Substitutions in a minibinder for a metal-sensitive transcriptional regulator

A lone tryptophan, set on a loop, marks one edge of a mostly helical site on the target, a metal-sensitive transcriptional regulator from the Terrabacteria group. Facing it is a 94-residue minibinder with two helices. All structures and binding effects described here are computed, not measured.

Target sequence: MASTDTESTSTRGYSTTKDQLQKRLRRIEGQVRGLQGMVEDDRWCPDILQQVAAVQAALNKVALGLAEGHVRHCMSAGTDDPQRRDDMTHELMQALGRLTR

Starting binder: SRREVQRRIRRLRRQIATLRRFVRGLQRKERATRRRIRRTRRAGRPDSPRVVTILQYRLEFLIELIDIIELYIDGLLEVLAAEEAEDARLAAAE

Predicted structure:
Amino acid sequence: MASTDTESTSTRGYSTTKDQLQKRLRRIEGQVRGLQGMVEDDRWCPDILQQVAAVQAALNKVALGLAEGHVRHCMSAGTDDPQRRDDMTHELMQALGRLTR
Amino acid sequence: SRREVQRRIRRLRRQIATLRRFVRGLQRKERATRRRIRRTRRAGRPDSPRVVTILQYRLEFLIELIDIIELYIDGLLEVLAAEEAEDARLAAAE
Repeated sequence: MASTDTESTSTRGYSTTKDQLQKRLRRIEGQVRGLQGMVEDDRWCPDILQQVAAVQAALNKVALGLAEGHVRHCMSAGTDDPQRRDDMTHELMQALGRLTR
Repeated sequence: SRREVQRRIRRLRRQIATLRRFVRGLQRKERATRRRIRRTRRAGRPDSPRVVTILQYRLEFLIELIDIIELYIDGLLEVLAAEEAEDARLAAAE
């Protein structure tokens, strides 16, 4: 019998992708070290700025993954407790405000 | 109780309205970003490809964030529909 392709998650969503998140962050560490090298080598400023933008985009993808995981956790956890759903919605709104300033 | 159901309905409606206002703000930023991309491409300056790439990062972020928030709004709308059905059942039992 064919099974669903949906990942099995039982916690905060992002906790089932913890390994993926850590791999992404490790890649970003390498990108930042690359930026350090470009600065040390006096590379052309627009090339450095282009790389800065790429690192920012990579961090934004991490932030989006966390936000999506939180949303999915809220959807599954909040169905049993209206007060917990309210708290999680408030937490989400605060986080979104920080992401989009 | 029916009072509790009605309180939850009002709370859900306020939360959904707040989230919808946030989405509308993001959609305005998305449209503005698309306009900037078009203007930058039309200008055809030597740095236009770099500027377009940066704006495309912003555009993708906005699109993906809107999708995530709309996913949550859809979930809240399902909860709201269930509460509205319960209110109707309790009203019929009076």

Each trial is compared with the parent sequence, the best design so far. Residues belong to the binder unless marked as the target's.

Trial 1. Problem: Identify the impact of Ile69 to Phe on binding strength. Solution: Predicted strength is essentially unaffected. On helix 2, Ile69 rests against target Leu96, and the larger ring also reaches target Leu92 and Met93. Phe22 meanwhile loses target Leu96, so the gains may be offset. The parent sequence stays.

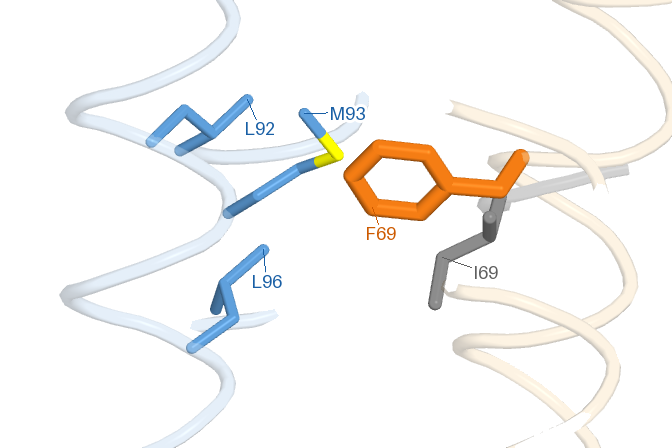
Ile69 to Phe beside target Leu92, Met93 and Leu96, with the old side chain gray, the new one orange and target residues blue. In every panel, a dashed line is a polar contact in that particular model; the discussion ignores those that don't recur across predictions.

Trial 2. Problem: Is Tyr57 to Trp with Tyr72 to Gln harmful or helpful to the complex? Solution: Neither; the prediction is roughly neutral, and the pair is dropped. On helix 2, either ring at position 57 covers target Ala53, Ala54 and Ala57. Gln72 gives up target Cys74 and Met75 but preserves the hydrogen bond to target Thr89.

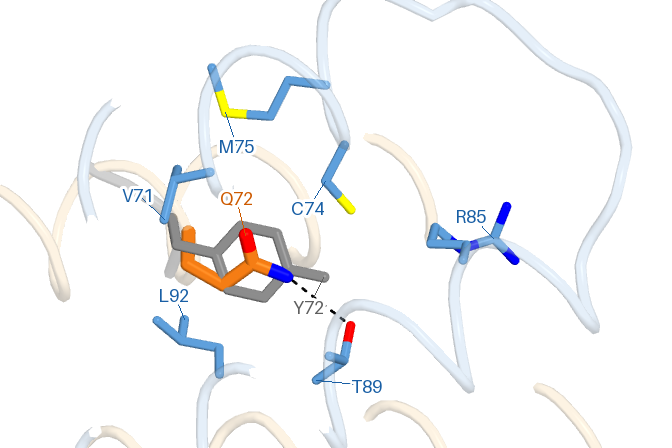
Tyr72 to Gln among target Val71, Cys74, Met75, Thr89 and Leu92.

Trial 3. Problem: How would Leu19 to Met with Tyr72 to Met change the interaction? Solution: As modelled, it likely wouldn't, so neither is kept. Met19, on helix 1, meets target Met93 as leucine does. Met72 lacks tyrosine's hydrogen bond but still lies against target Val71, Thr89 and Leu92, suggesting that nonpolar contact can serve here.

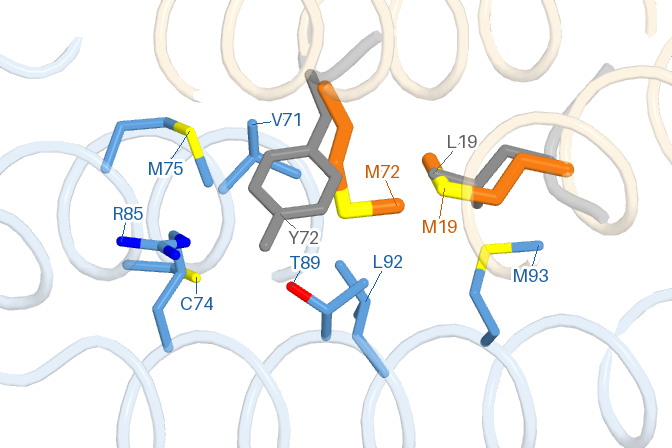
Tyr72 to Met and Leu19 to Met near target Val71, Thr89, Leu92 and Met93.

Trial 4. Problem: Could you say whether Arg50 to Leu with Phe61 to Tyr is favourable for binding? Solution: It is predicted to be neutral, and the parent sequence stands. Early in helix 2, Leu50 forfeits arginine's salt bridge to target Asp47 and touches target Leu49 and Gln50. Tyr61 stays against target Asn60 and Leu64 and adds a hydrogen bond to the backbone of target Leu99. Their separate effects are unresolved.

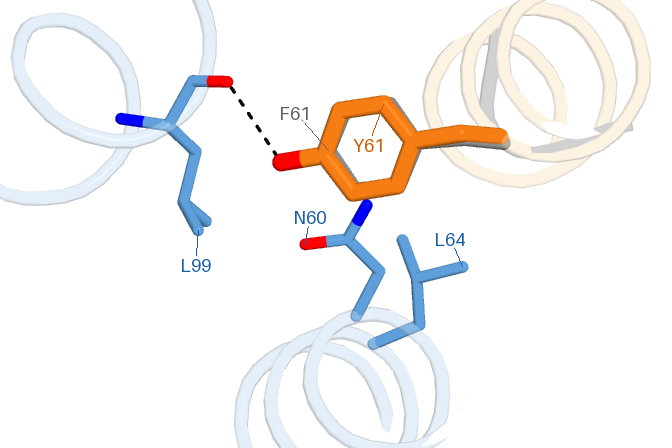
Phe61 to Tyr beside target Asn60, Leu64 and Leu99.

Trial 5. Problem: Is binding worse or better with Ala92 to Leu? Solution: Neither; computed binding is about the same. Near the binder's C-terminus, neither side chain makes lasting contact with the target, so the added bulk presumably has nothing to engage. Alanine stays.

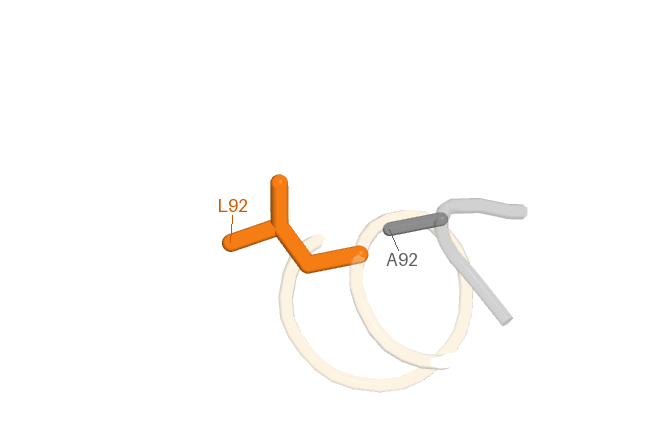
Ala92 to Leu, with no target residue near enough to draw.

Trial 6. Problem: Identify the impact of Leu19 to Pro on binding strength. Solution: Expected strength hardly moves, and leucine remains. Proline still touches target Met93, while Arg11 gains a hydrogen bond to target Gln83 and Tyr72 loses target Cys74 and Met75. Proline usually disrupts a helix, and the contacts do not clearly explain its tolerance here.

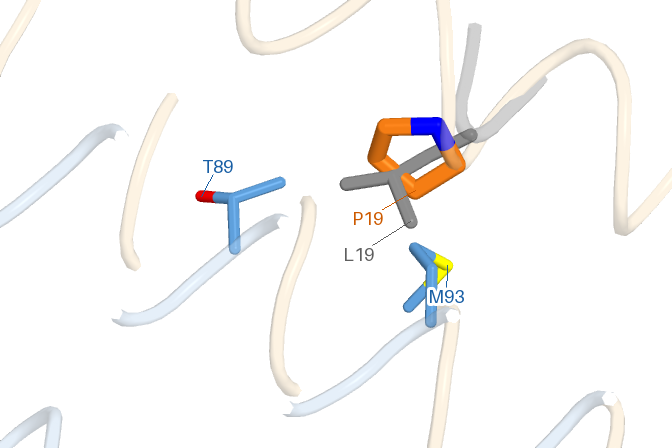
Leu19 to Pro near target Thr89 and Met93.

Trial 7. Problem: Is Leu65 to Thr harmful or helpful to the complex? Solution: Neither; it is modelled as roughly neutral. In the middle of helix 2, leucine leans on target Leu64, whereas the smaller, more polar threonine meets target Leu96 and Thr100. The exchange appears even and is not adopted.

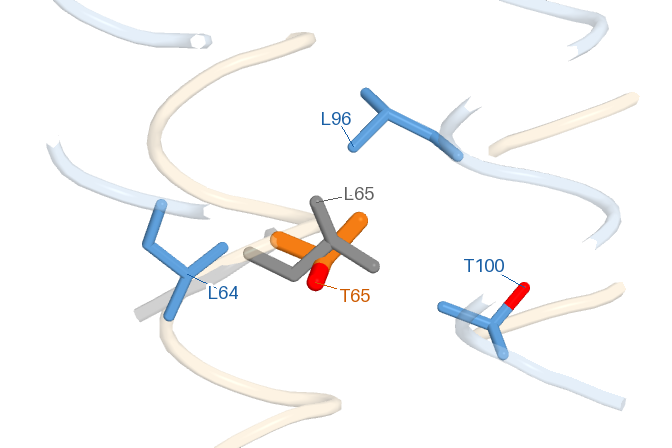
Leu65 to Thr among target Leu64, Leu96 and Thr100.

Trial 8. Problem: How would Thr53 to Ile with Tyr72 to Asn change the interaction? Solution: The pair is predicted to weaken it and is discarded. Position 53, on helix 2, only grazes target Gln50 either way. Asn72 retains target Val71 but loses target Cys74, Met75, Thr89 and Leu92. The longer Gln and Met both reach the latter two, so asparagine may be too short, although neither substitution is tested alone.

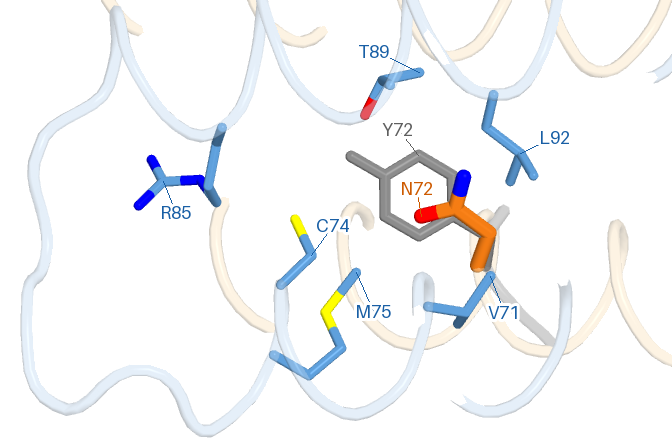
Tyr72 to Asn with target Val71, Cys74, Met75, Thr89 and Leu92.

Trial 9. Problem: Could you say whether Val79 to Leu is favourable for binding? Solution: The computed effect is neither favourable nor harmful. Both residues, late in helix 2, merely brush target Arg85, so a little extra length seems to offer nothing. Valine is retained.

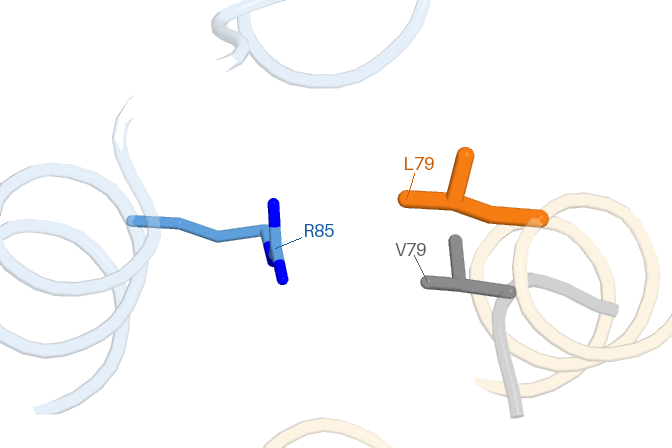
Val79 to Leu near target Arg85.

Trial 10. Problem: Is binding worse or better with Leu19 to Val? Solution: Neither; predicted binding is much the same, and the parent sequence holds. Valine reaches target Met93, as leucine, methionine and proline do, which suggests that this contact accepts several nonpolar shapes.

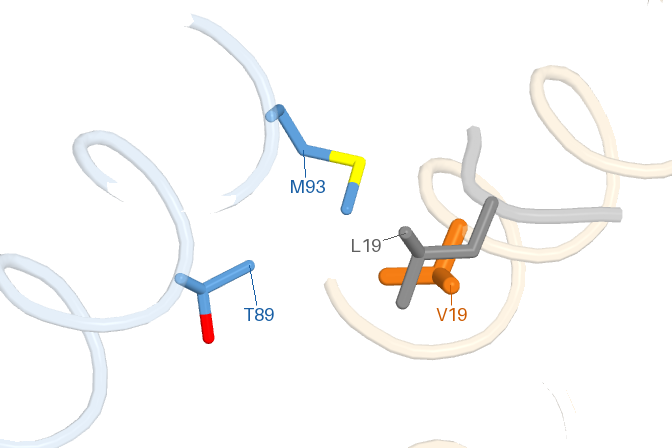
Leu19 to Val beside target Thr89 and Met93.

Trial 11. Problem: Identify the impact of Arg50 to Ile on binding strength. Solution: Modelled strength is largely unaffected. Isoleucine keeps target Gln50 but loses target Trp44 and Pro46 and the salt bridge to target Asp47. As with Leu50, no net cost appears, perhaps because water competes for charges at an interface's edge. Arginine stays.

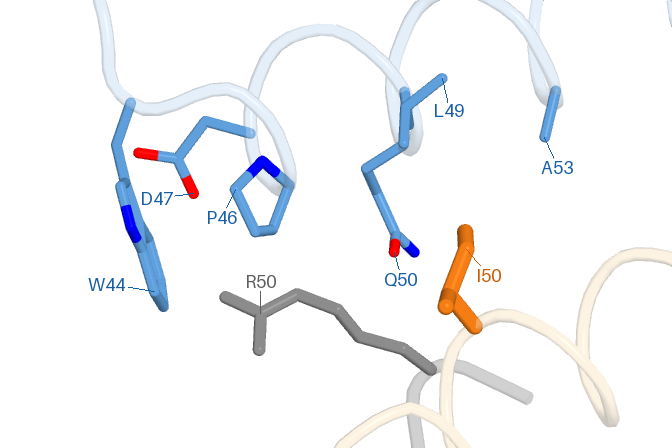
Arg50 to Ile near target Trp44, Pro46, Asp47 and Gln50.

Trial 12. Problem: Is Ile54 to Thr harmful or helpful to the complex? Solution: Neither, by prediction, so the parent sequence is unchanged. On helix 2, isoleucine sits against target Ala53, while threonine only skims target Gln50 and Ala53. That small hydrophobic contact seems dispensable.

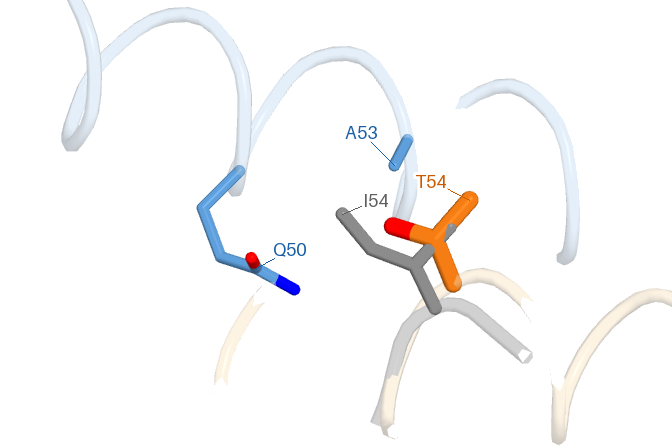
Ile54 to Thr beside target Gln50 and Ala53.

Trial 13. Problem: How would Leu71 to Gly change the interaction? Solution: It is expected to strengthen it, and Gly71 enters the parent sequence. Leucine, on helix 2, contacts target Val71 and Arg72; glycine has no lasting partner. Elsewhere, Arg11 gains a hydrogen bond to target Gln83, Leu19 reaches target Thr89 and Phe61 reaches target Thr100, while Ile69 loses target Leu96 and Tyr72 loses target Leu92. Removing bulk may let the helices settle differently, despite glycine's usual cost to helix stability.

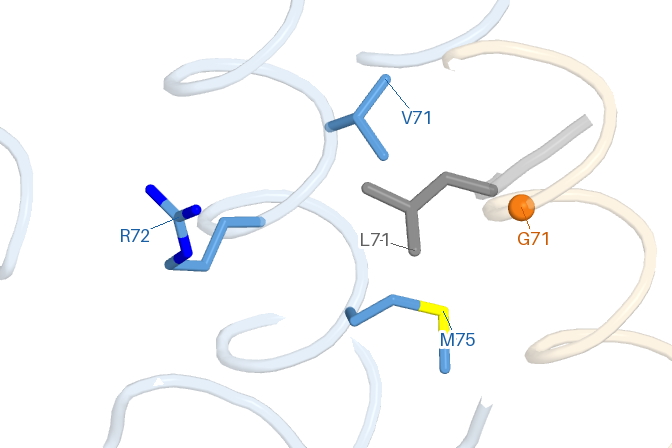
Leu71 to Gly facing target Val71, Arg72 and Met75.

Trial 14. Problem: Could you say whether Phe22 to Tyr with Glu60 to Arg is favourable for binding? Solution: No, the prediction is unfavourable, and both are dropped. Tyr22, on helix 1, keeps target Met93 and Leu96 and adds a hydrogen bond to the latter's backbone. On helix 2, Arg60 loses glutamate's salt bridge to target Lys61 and finds no replacement. Reversing the charge near a lysine is a plausible cause, but the trial does not isolate it.

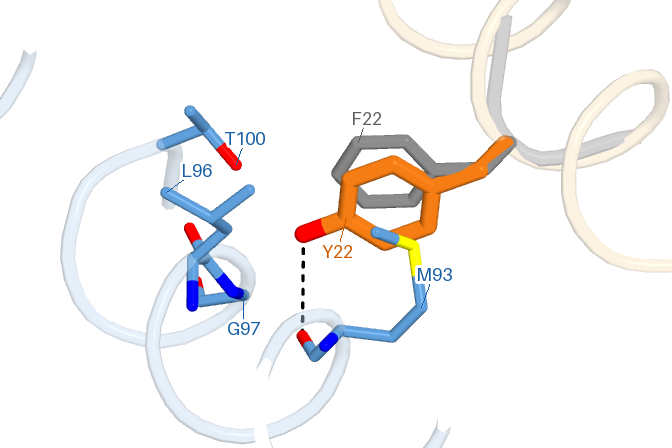
Phe22 to Tyr near target Met93, Leu96, Gly97 and Thr100.

Trial 15. Problem: Is binding worse or better with Phe61 to Ile? Solution: Predicted binding is far worse, so phenylalanine remains. Isoleucine still touches target Asn60 and Leu64 but no longer reaches target Thr100. The ring probably spans a gap between target helices that a shorter, branched side chain cannot fill, which also fits the tolerance of Tyr61 in trial 4.

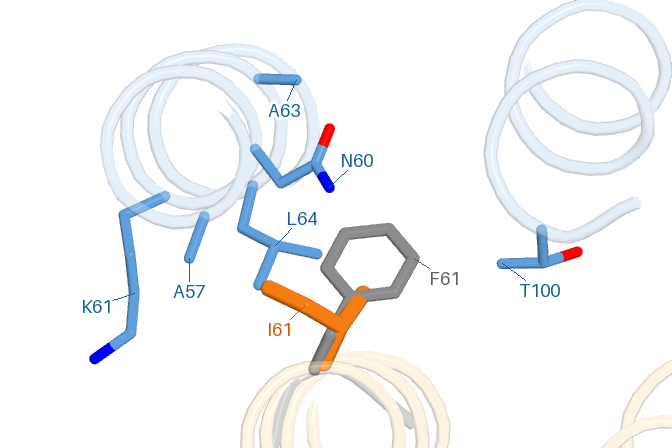
Phe61 to Ile among target Asn60, Leu64 and Thr100.

Trial 16. Problem: Identify the impact of Thr18 to Ala with Ile54 to Thr on binding strength. Solution: Computed strength increases, and both join the parent sequence. On helix 1, Ala18 grazes target Met93, where threonine has no persistent contact, while Thr54 loosens the contact with target Ala53. Lys29 now meets target Thr100, and Arg58 hydrogen-bonds to the backbone of target Thr100 and Arg101. Thr54 alone is neutral in trial 12, which points to Ala18 or the combination, though the parent sequence differs there.

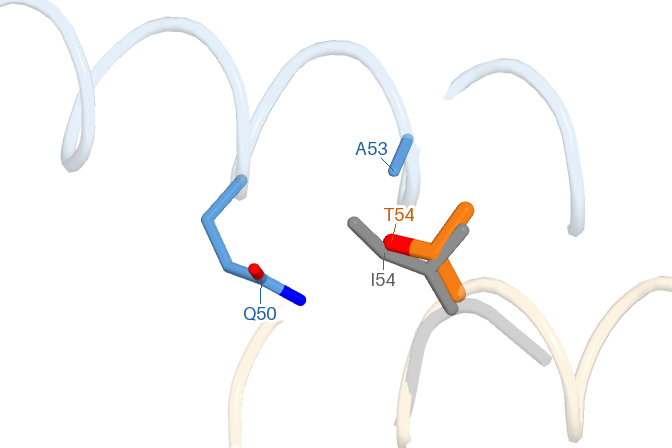
Ile54 to Thr near target Gln50 and Ala53.

Trial 17. Problem: Is Thr33 to Val harmful or helpful to the complex? Solution: Neither; the modelled effect is roughly neutral. This helix 1 position has no stable target contact with either residue, and Leu62 parts from target Thr100 at no evident cost. Threonine stays.

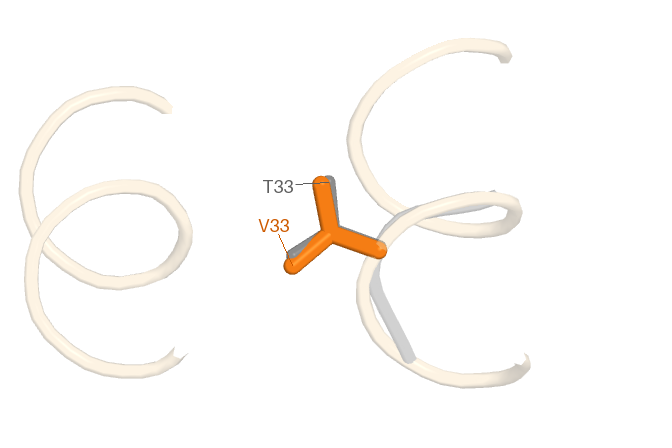
Thr33 to Val, with no target residue close enough to show.

Trial 18. Problem: How would Gln15 to Leu change the interaction? Solution: It is predicted to strengthen it, and Leu15 is carried forward. On helix 1, glutamine touches only target Asp86, whereas leucine lies across target Arg85, Asp86 and Thr89, although Leu76 loses target Arg85. Even charged and polar residues offer nonpolar carbon surface, which leucine probably covers better.

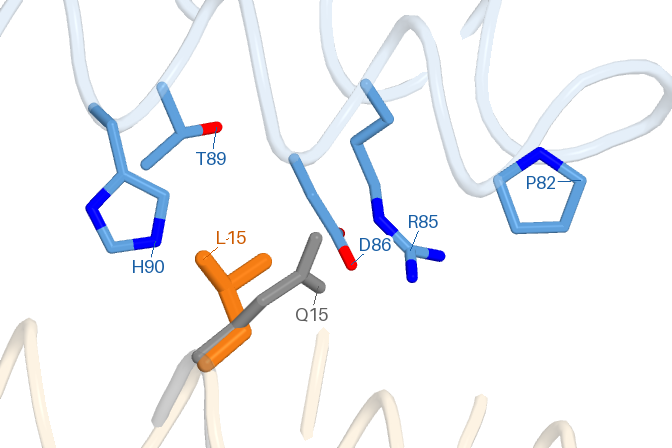
Gln15 to Leu beside target Arg85, Asp86 and Thr89.

The best design overall comes from trial 18 and combines Gln15 to Leu, Thr18 to Ala, Ile54 to Thr and Leu71 to Gly. It is predicted to bind far better than the starting binder, with a confidently modelled interface.

Final binder: SRREVQRRIRRLRRLIAALRRFVRGLQRKERATRRRIRRTRRAGRPDSPRVVTTLQYRLEFLIELIDIIEGYIDGLLEVLAAEEAEDARLAAAE

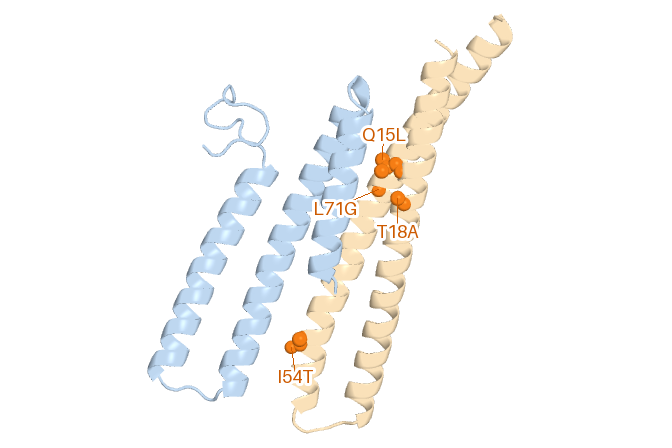
The whole final complex, with the target pale blue, the binder pale orange and side chains that differ from the start as orange spheres.

The predictions favour a hydrophobic core with an aromatic ring at position 61, set against target Asn60, Leu64, Leu99 and Thr100. Along the same helix, Tyr57 covers the target's alanine patch, Leu65 and Ile68 meet target Leu64, and position 72 appears to need enough length to reach target Thr89. On helix 1 they favour leucine at 15, accept various nonpolar residues at 19, and retain Phe22 against target Met93 and Leu96. Small residues suit position 71 and, as a pair, 18 and 54.

Around this core, the favoured design pairs Arg11 with target Asp86, Glu64 with target Lys61, and Arg58 with the target's C-terminal backbone, while the salt bridge at position 50 seems optional. The predictions argue most strongly against trading the ring at 61 for isoleucine. With less certainty, because each comes with another substitution, they also discourage asparagine at 72 and a positive charge at 60.